# Mutations in an antibody Fv modelled against a mannose-specific lectin

Target, a mannose-specific lectin from Amaryllidoideae: DNILYSGETLSPGEFLNNGRYVFIMQEDCNLVLYDVDKPIWATNTGGLDRRCHLSMQSDGNLVVYSPRNNPIWASNTGGENGNYVCVLQKDRNVVIYGTARWATGTNIH

Starting Fv: VH: QVQLVQSGAEVKKPGSSVKVSCKASGYSFLFYEINWVRQAPGQGLEWMGEILFVEGNAYYNEKFKAKATITADKSTSTAYMELSSLRSEDTAVYYCARLSLSSKSGMDYWGQGTTVTVSS VL: DIQMTQSPSSLSASVGDRVTITCRASQDILSYLNWYQQKPGKAPKLLIYYADNLQSGVPSRFSGSGSGTDFTFTISSLQPEDIATYFCQQDISNPLTFGGGTKVEIK

Backbone model:
């Protein structure tokens, strides 16, 4: 999977992937984007807490939390409550999108 | 088959240094780290530090930060720990062990241990 | 640092006995606790991870339980080959820390 939906979490060790790219919430609490085995981007938050989780929040903020729910890192993109997605794209970018353009309106409960 | 093979026993004089190696094989090193753990004679286990094989980052237990330097050579799949300014208190068995960055497993594979004896 | 207090430090039991070892963490570690067995002259061997998960190839007489700060390791029916020292270890934060160990002997 390459999408983390708002309200969803990457648990420790979980990841998004797209082809050769992996965006992983590592067990050492570093959030890292890999191109195969080359680290391209990271939060550099490893080495103290372990077992962090990554939350795509309904306020649009992407946050790494410690196991005790202390914020370790944030995208600092919090704002209005809504539906957001964090997408690992084919161009290797990781992007948060929030604006719907069209819907069938067929959602269920 | 996962293996961690360590260098042989060392007898050293006080004030000298020693470099212990840990050669890893049989698994993809992506999303794994190597940990160093010491055990003094008749004593328990102490975590000394870790190295992230692919990333190359090393993190230390503050207690051993001035004593140990942890490095890795990715091309030979070998982690190293150098102990400096050796004293008799550094006499111990030193283990390497792997730990996953992608699962909540424990240290599932250990090296055989390297005995370092510091005596005059 | 998170201190791991293990008890008892040693015990003797008969073959077939139920053996229980406890481990207390100085802080809440959720379920991030592992148990290792170490026989004389050998490296530690992982038995239990994440409090209650049995490592592949480990006999089912070994089990773990607990969460938060209080953890228990059990050998349901002690066997002669279980003579060893057992260690708990937390991996929720650095530095990783071990309990002091429990030496298990046969009467």
């Amino acid at each position: 999977d390459n999408i983390l939906y708002s309200g969803e979490t990457l648990s420790p060790g979980e990841f998004l992937n797209n082809g050769r790219y992996v965006f992983i919430m590592q067990e050492d609490c570093n959030l890292v984007l890999y191109d195969v085995d080359k680290p391209i981007w990271a939060t550099n938050t490893g080495g103290l807490d372990r077992r962090c989780h990554l939350s795509m929040q309904s306020d649009g903020n992407l946050v790494v939390y410690s196991p005790r729910n202390n914020p370790i890192w944030a995208s600092n993109t919090g704002g209005e409550n809504g539906n957001y997605v964090c997408v690992l794209q084919k161009d290797r970018n990781v992007v948060i999108y929030g604006t719907a353009r069209w819907a069938t309106g067929t959602n269920i409960h | 088959q996962v293996q961690l093979v360590q260098s042989g026993a060392e007898v050293k004089k006080p004030g000298s240094s020693v470099k212990v190696s840990c050669k890893a094989s049989g698994y993809s090193f992506l999303f794994y780290e190597i940990n160093w753990v010491r055990q003094a004679p008749g004593q328990g286990l102490e975590w000394m530090g870790e190295i992230l094989f692919v990333e190359g980052n090393a993190y230390y237990n503050e207690k051993f930060k001035a004593k140990a330097t942890i490095t890795a050579d990715k091309s030979t799949s070998t982690a190293y720990m150098e102990l400096s300014s050796l004293r008799s208190e550094d006499t111990a068995v030193y283990y390497c062990a792997r730990l996953s960055l992608s699962s909540k497993s424990g240290m599932d594979y250990w090296g055989q241990g390297t005995t370092v004896t510091v005596s005059s | 640092d998170i201190q791991m207090t293990q008890s008892p430090s040693s015990l003797s039991a008969s073959v077939g006995d139920r053996v229980t070892i406890t481990c207390r963490a100085s802080q809440d570690i959720l379920s991030y606790l592992n148990w290792y067995q170490q026989k004389p002259g050998k490296a530690p061997k992982l038995l239990i991870y994440y409090a209650d998960n049995l490592q592949s190839g480990v006999p089912s007489r070994f089990s773990g339980s607990g969460s938060g700060t209080d953890f228990t390791f059990t050998i349901s029916s002690l066997q002669p080959e279980d003579i060893a020292t057992y260690f708990c270890q937390q991996d929720i934060s650095n530095p990783l820390t071990f309990g002091g160990g429990t030496k298990v002997e046969i009467k």

The modelled site included a hydrophobic patch (Ile24, Tyr34), an acidic loop (Glu27, Asp28) and basic loops (Arg50, Arg51, Arg68). Binder residues are marked HC (heavy chain) or LC (light chain) and numbered sequentially along each chain; unmarked residues belong to the target. All structures and outcomes came from computed predictions of the interface, not from binding measurements.

## The HC loops and LC rim

Design 1 changed HC Glu55 to Asn, HC Ser100 to Gly, HC Leu101 to Arg and HC Ser105 to Gly. It was more likely to bind, by the model, and became the parent sequence. HC Asn55 kept the hydrogen bond to Tyr34 while removing a negative charge near Asp28, plausibly easing repulsion. HC Arg101 lay against Gly13, Glu14 and Phe15, whereas leucine had engaged the acidic loop. No mutation's effect was isolated.

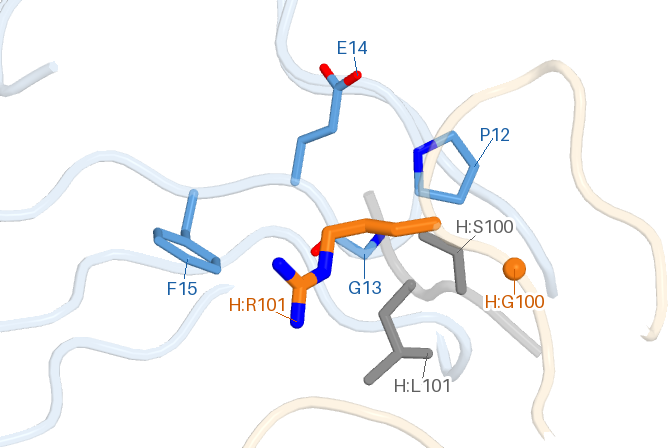
HC Leu101 to Arg and HC Ser100 to Gly near Gly13, Glu14 and Phe15, with old side chains gray, new ones orange and target residues blue. The close-ups each come from a single predicted structure, whose polar contacts are dashed; the text counts only contacts that most of the models share.

Design 2 combined HC Ser103 to Asn, LC Leu30 to Val, LC Asp91 to Gly and LC Ser93 to Gly, and the model found binding less likely. The pose shifted, and LC position 91 lost its backbone hydrogen bond with Arg50. The glycines may have loosened CDR-L3.

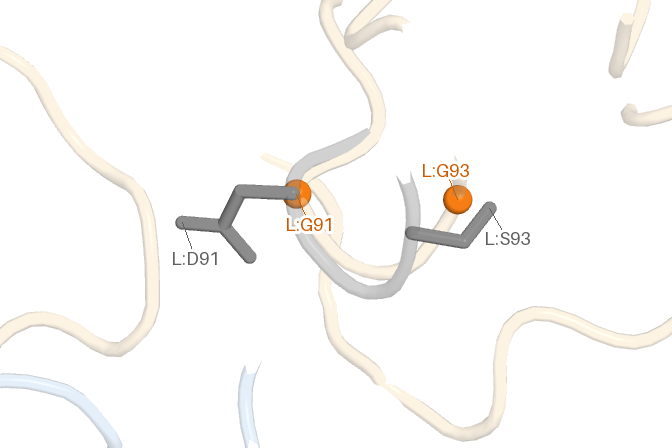
LC Asp91 to Gly and LC Ser93 to Gly, with the old binder overlaid on the new pose.

In design 3, HC Leu30 to Ile and HC Leu99 to Trp lowered the predicted likelihood of binding. Tryptophan added a hydrogen bond to Glu27, but HC Ser102 lost its backbone bond to Pro12, suggesting that the larger ring disturbed CDR-H3.

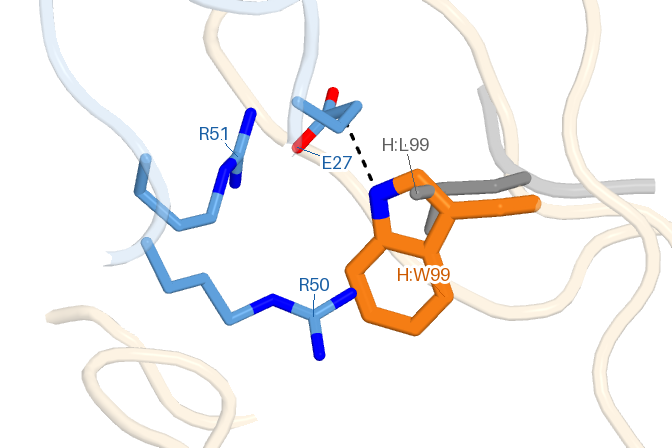
HC Leu99 to Trp beside Glu27, Arg50 and Arg51.

Design 4 carried HC Asn55 to Thr, HC Tyr59 to Asn, HC Arg101 to Val and LC Ile92 to Arg, and was far less likely to bind, by the model. LC Arg92 formed a salt bridge with Asp49, but HC positions 55 and 59 lost their respective hydrogen bonds to Tyr34 and Asp28.

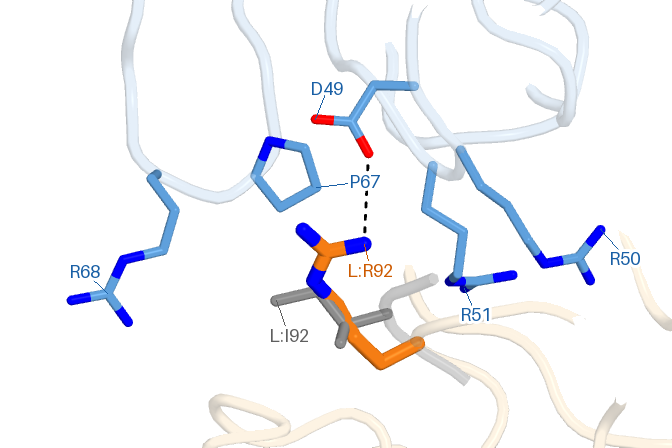
LC Ile92 to Arg near Asp49 and Pro67.

With HC Phe31 to Pro, HC Arg101 to Met, HC Gly105 to Ser and LC Leu30 to Phe, design 5 was predicted to be much less likely to bind. It could not be placed reliably, so its contacts were unknown. Removing the ring that had covered Val22, Ile24 and Tyr34 was one possible cause.

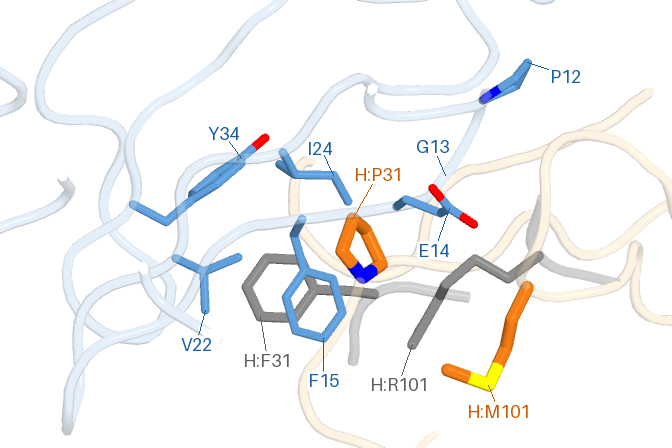
HC Arg101 to Met and HC Phe31 to Pro, overlaid on the parent pose near Phe15, Ile24 and Tyr34.

## CDR-H3 and the charged loops

Design 6 changed HC Ser102 to Gly and HC Gly106 to Ala. The model rated it more likely to bind, and both mutations were carried forward. HC Gly102 kept the backbone bonds to Pro12 and Arg51, HC position 106 still made no lasting contact, and LC Asn94 regained a hydrogen bond to Arg50. The benefit may have come from loop shape.

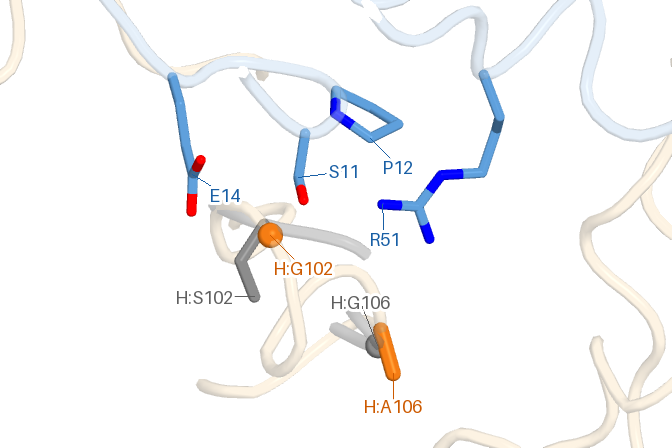
HC Ser102 to Gly and HC Gly106 to Ala, with Pro12, Glu14 and Arg51.

Design 7 introduced HC Tyr59 to Trp, HC Gly100 to Ser, HC Gly105 to Trp and LC Leu96 to Glu, making binding far less likely in the model. LC Glu96 paired with Arg50, but HC Trp59 lacked tyrosine's hydrogen bond to Asp28, and LC Tyr32 lost contact with Arg51.

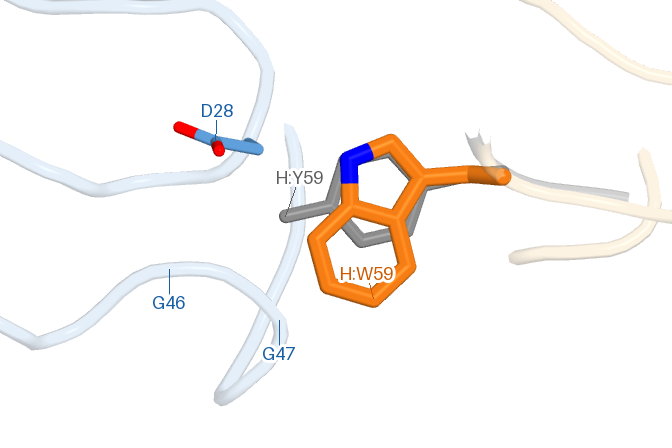
HC Tyr59 to Trp beside Asp28, Gly46 and Gly47.

For design 8, LC Tyr32 to Phe, LC Asp91 to Met, LC Asn94 to Arg and LC Leu96 to Trp sharply reduced the predicted chance of binding. LC positions 91 and 94 stopped hydrogen bonding with Arg50, which now faced a potentially repulsive arginine. LC Phe32 kept contact with Pro67 but not Arg51.

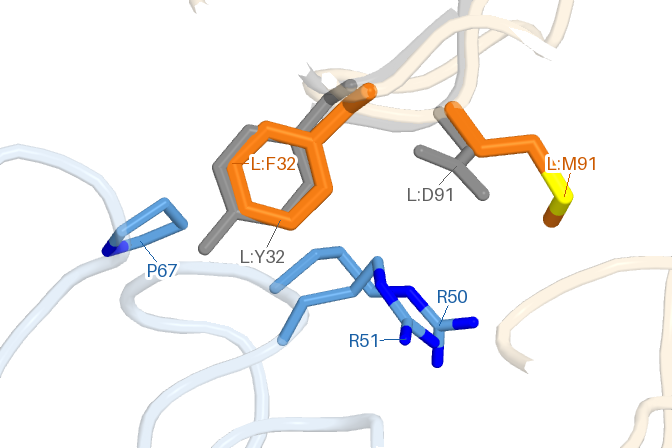
LC Tyr32 to Phe and LC Asp91 to Met near Arg50, Arg51 and Pro67.

Design 9 combined HC Tyr59 to Arg, HC Arg101 to Ala, LC Asp28 to Phe and LC Leu96 to Phe. By the model, it was far less likely to bind. HC Arg59 formed a salt bridge with the target's Asp28 but approached the like-charged Arg50, and HC Gly102 lost its backbone bonds.

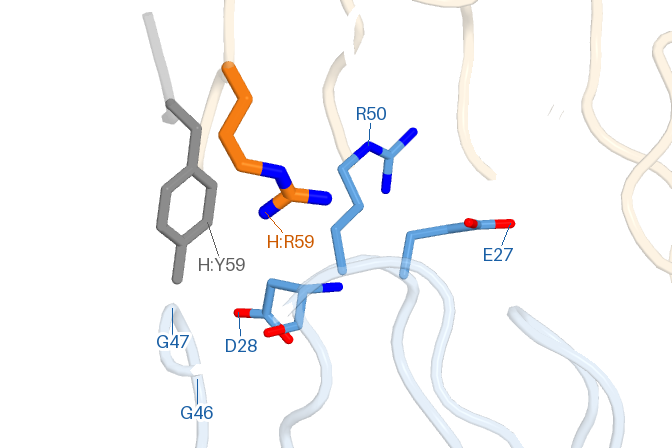
HC Tyr59 to Arg near Asp28, Gly47 and Arg50.

Design 10, with HC Gly102 to Asn and LC Asp28 to Ile, was predicted to be less likely to bind. Isoleucine preserved the backbone bond with Arg68, whereas asparagine lost those with Pro12 and Arg51, making the HC mutation the likelier cause.

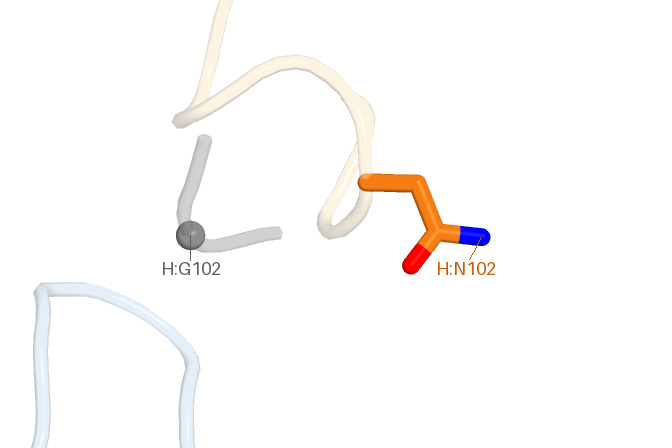
HC Gly102 to Asn, with the old binder overlaid on the new pose.

Design 11 carried HC Glu33 to Tyr, HC Gly105 to Lys, HC Ala106 to Gly and LC Leu30 to Asp, and its modelled likelihood of binding fell. HC Tyr33 still met Glu27, and HC Lys105 gained a backbone bond with Arg51. However, LC position 30 lost contact with Arg68, as did LC Tyr32 with Arg51.

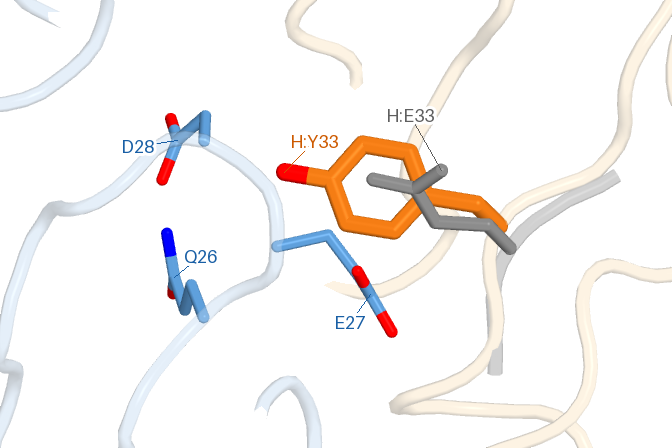
HC Glu33 to Tyr beside Gln26, Glu27 and Asp28.

HC Arg101 to Tyr and LC Asp28 to Ala left design 12 less likely to bind, by the model. Alanine retained the backbone bond with Arg68. Tyrosine lacked arginine's contact with Phe15 and its hydrogen bond to the Gly13 backbone, which may explain the decline.

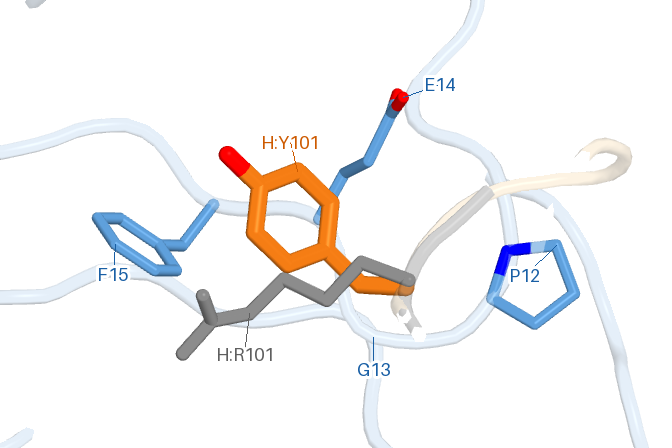
HC Arg101 to Tyr beside Gly13, Glu14 and Phe15.

## The periphery and central loops

Design 13 changed HC Tyr32 to Arg and LC Gln55 to Glu, was predicted to be more likely to bind, and became the parent sequence. Neither position consistently touched the target before or after, so the contacts did not explain the gain.

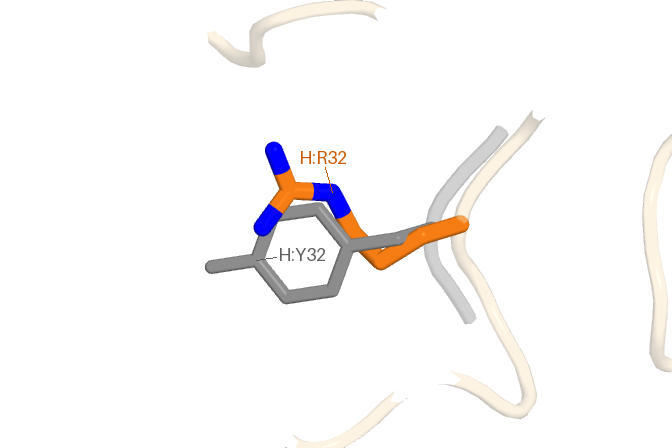
HC Tyr32 to Arg in close-up.

In design 14, HC Glu33 to Asn, HC Gly102 to Leu, HC Lys104 to Asp and LC Ser93 to Glu made binding much less likely, by the model. LC Glu93 gained a salt bridge with Arg68, but HC Leu102 lacked the Pro12 bond, and HC Tyr59 lost a hydrogen bond to the Gly47 backbone.

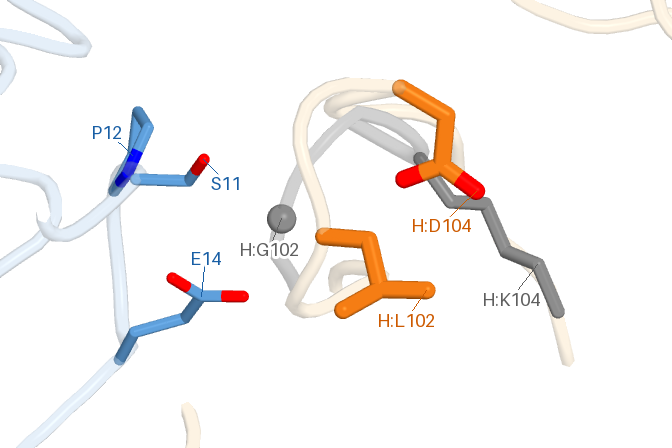
HC Gly102 to Leu and HC Lys104 to Asp, with Ser11, Pro12 and Glu14.

Design 15 paired HC Gly102 to Asn with HC Lys104 to Tyr, and the predicted chance of binding dropped steeply. Asparagine again disengaged from Pro12 and Arg51. A new backbone bond between HC Tyr104 and Arg51 apparently did not compensate.

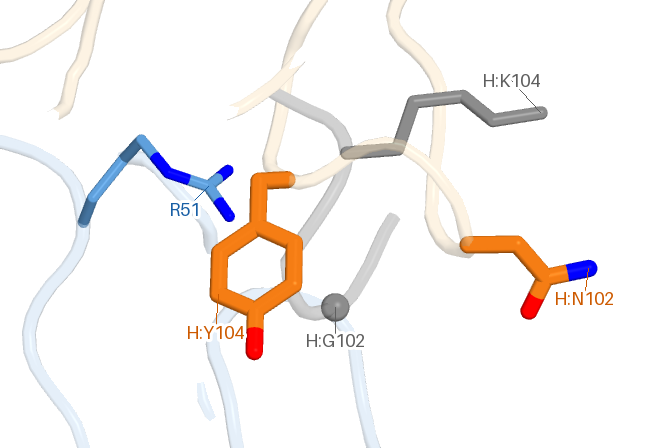
HC Gly102 to Asn and HC Lys104 to Tyr near Arg51, with the old binder overlaid on the new pose.

Design 16 introduced HC Tyr59 to Leu, HC Leu99 to Phe, LC Ser93 to Phe and LC Asn94 to Asp, and the model rated it far less likely to bind. HC Leu59, having no hydroxyl, lost the bonds to Asp28 and Gly47. LC Asp94 formed a salt bridge with Arg50, but LC Asp91 lost its backbone bond there.

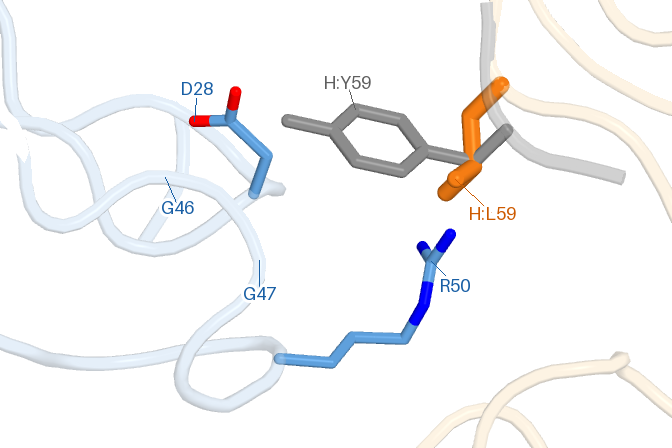
HC Tyr59 to Leu near Asp28, Gly47 and Arg50.

## The whole interface

Design 13 was the best overall and, by the model, far more likely to bind than the starting Fv.

Its sequence: VH: QVQLVQSGAEVKKPGSSVKVSCKASGYSFLFREINWVRQAPGQGLEWMGEILFVNGNAYYNEKFKAKATITADKSTSTAYMELSSLRSEDTAVYYCARLGRGSKGAMDYWGQGTTVTVSS VL: DIQMTQSPSSLSASVGDRVTITCRASQDILSYLNWYQQKPGKAPKLLIYYADNLESGVPSRFSGSGSGTDFTFTISSLQPEDIATYFCQQDISNPLTFGGGTKVEIK

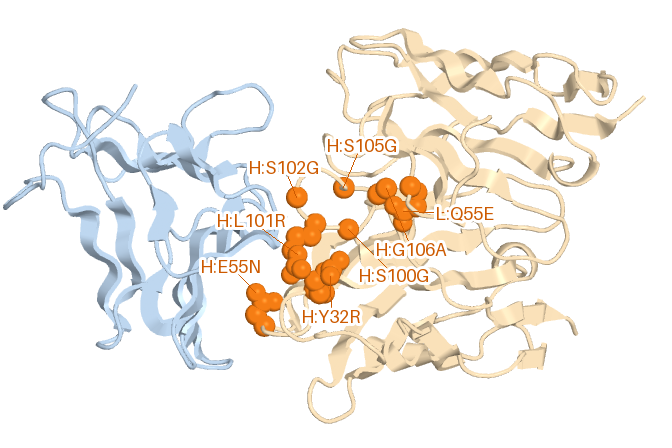
The final complex, with the target pale blue, the binder pale orange and side chains that differ from the start as orange spheres.

The predictions favored a binder with an aromatic HC Phe31 over the hydrophobic patch, a neutral HC Asn55 bonded to Tyr34, and HC Tyr59 offering both ring and hydroxyl to Asp28 and Gly47. In CDR-H3, they favored a long, basic HC Arg101 beside Gly13 and Glu14, followed by a small HC Gly102 whose backbone reached Pro12 and Arg51. The basic loops were met by aromatic LC Tyr32, polar LC Asp91 and LC Asn94, and aliphatic LC Ile92 and LC Leu96.

Designs fared worse in the model when they replaced HC Tyr59 or HC Arg101, put Asn or Leu at HC position 102, or separated LC Tyr32 from Arg51. Because mutations came in groups, these preferences remained inferences. Overall, the predictions favored preserving existing hydrogen bonds and close contacts over trading them for new salt bridges.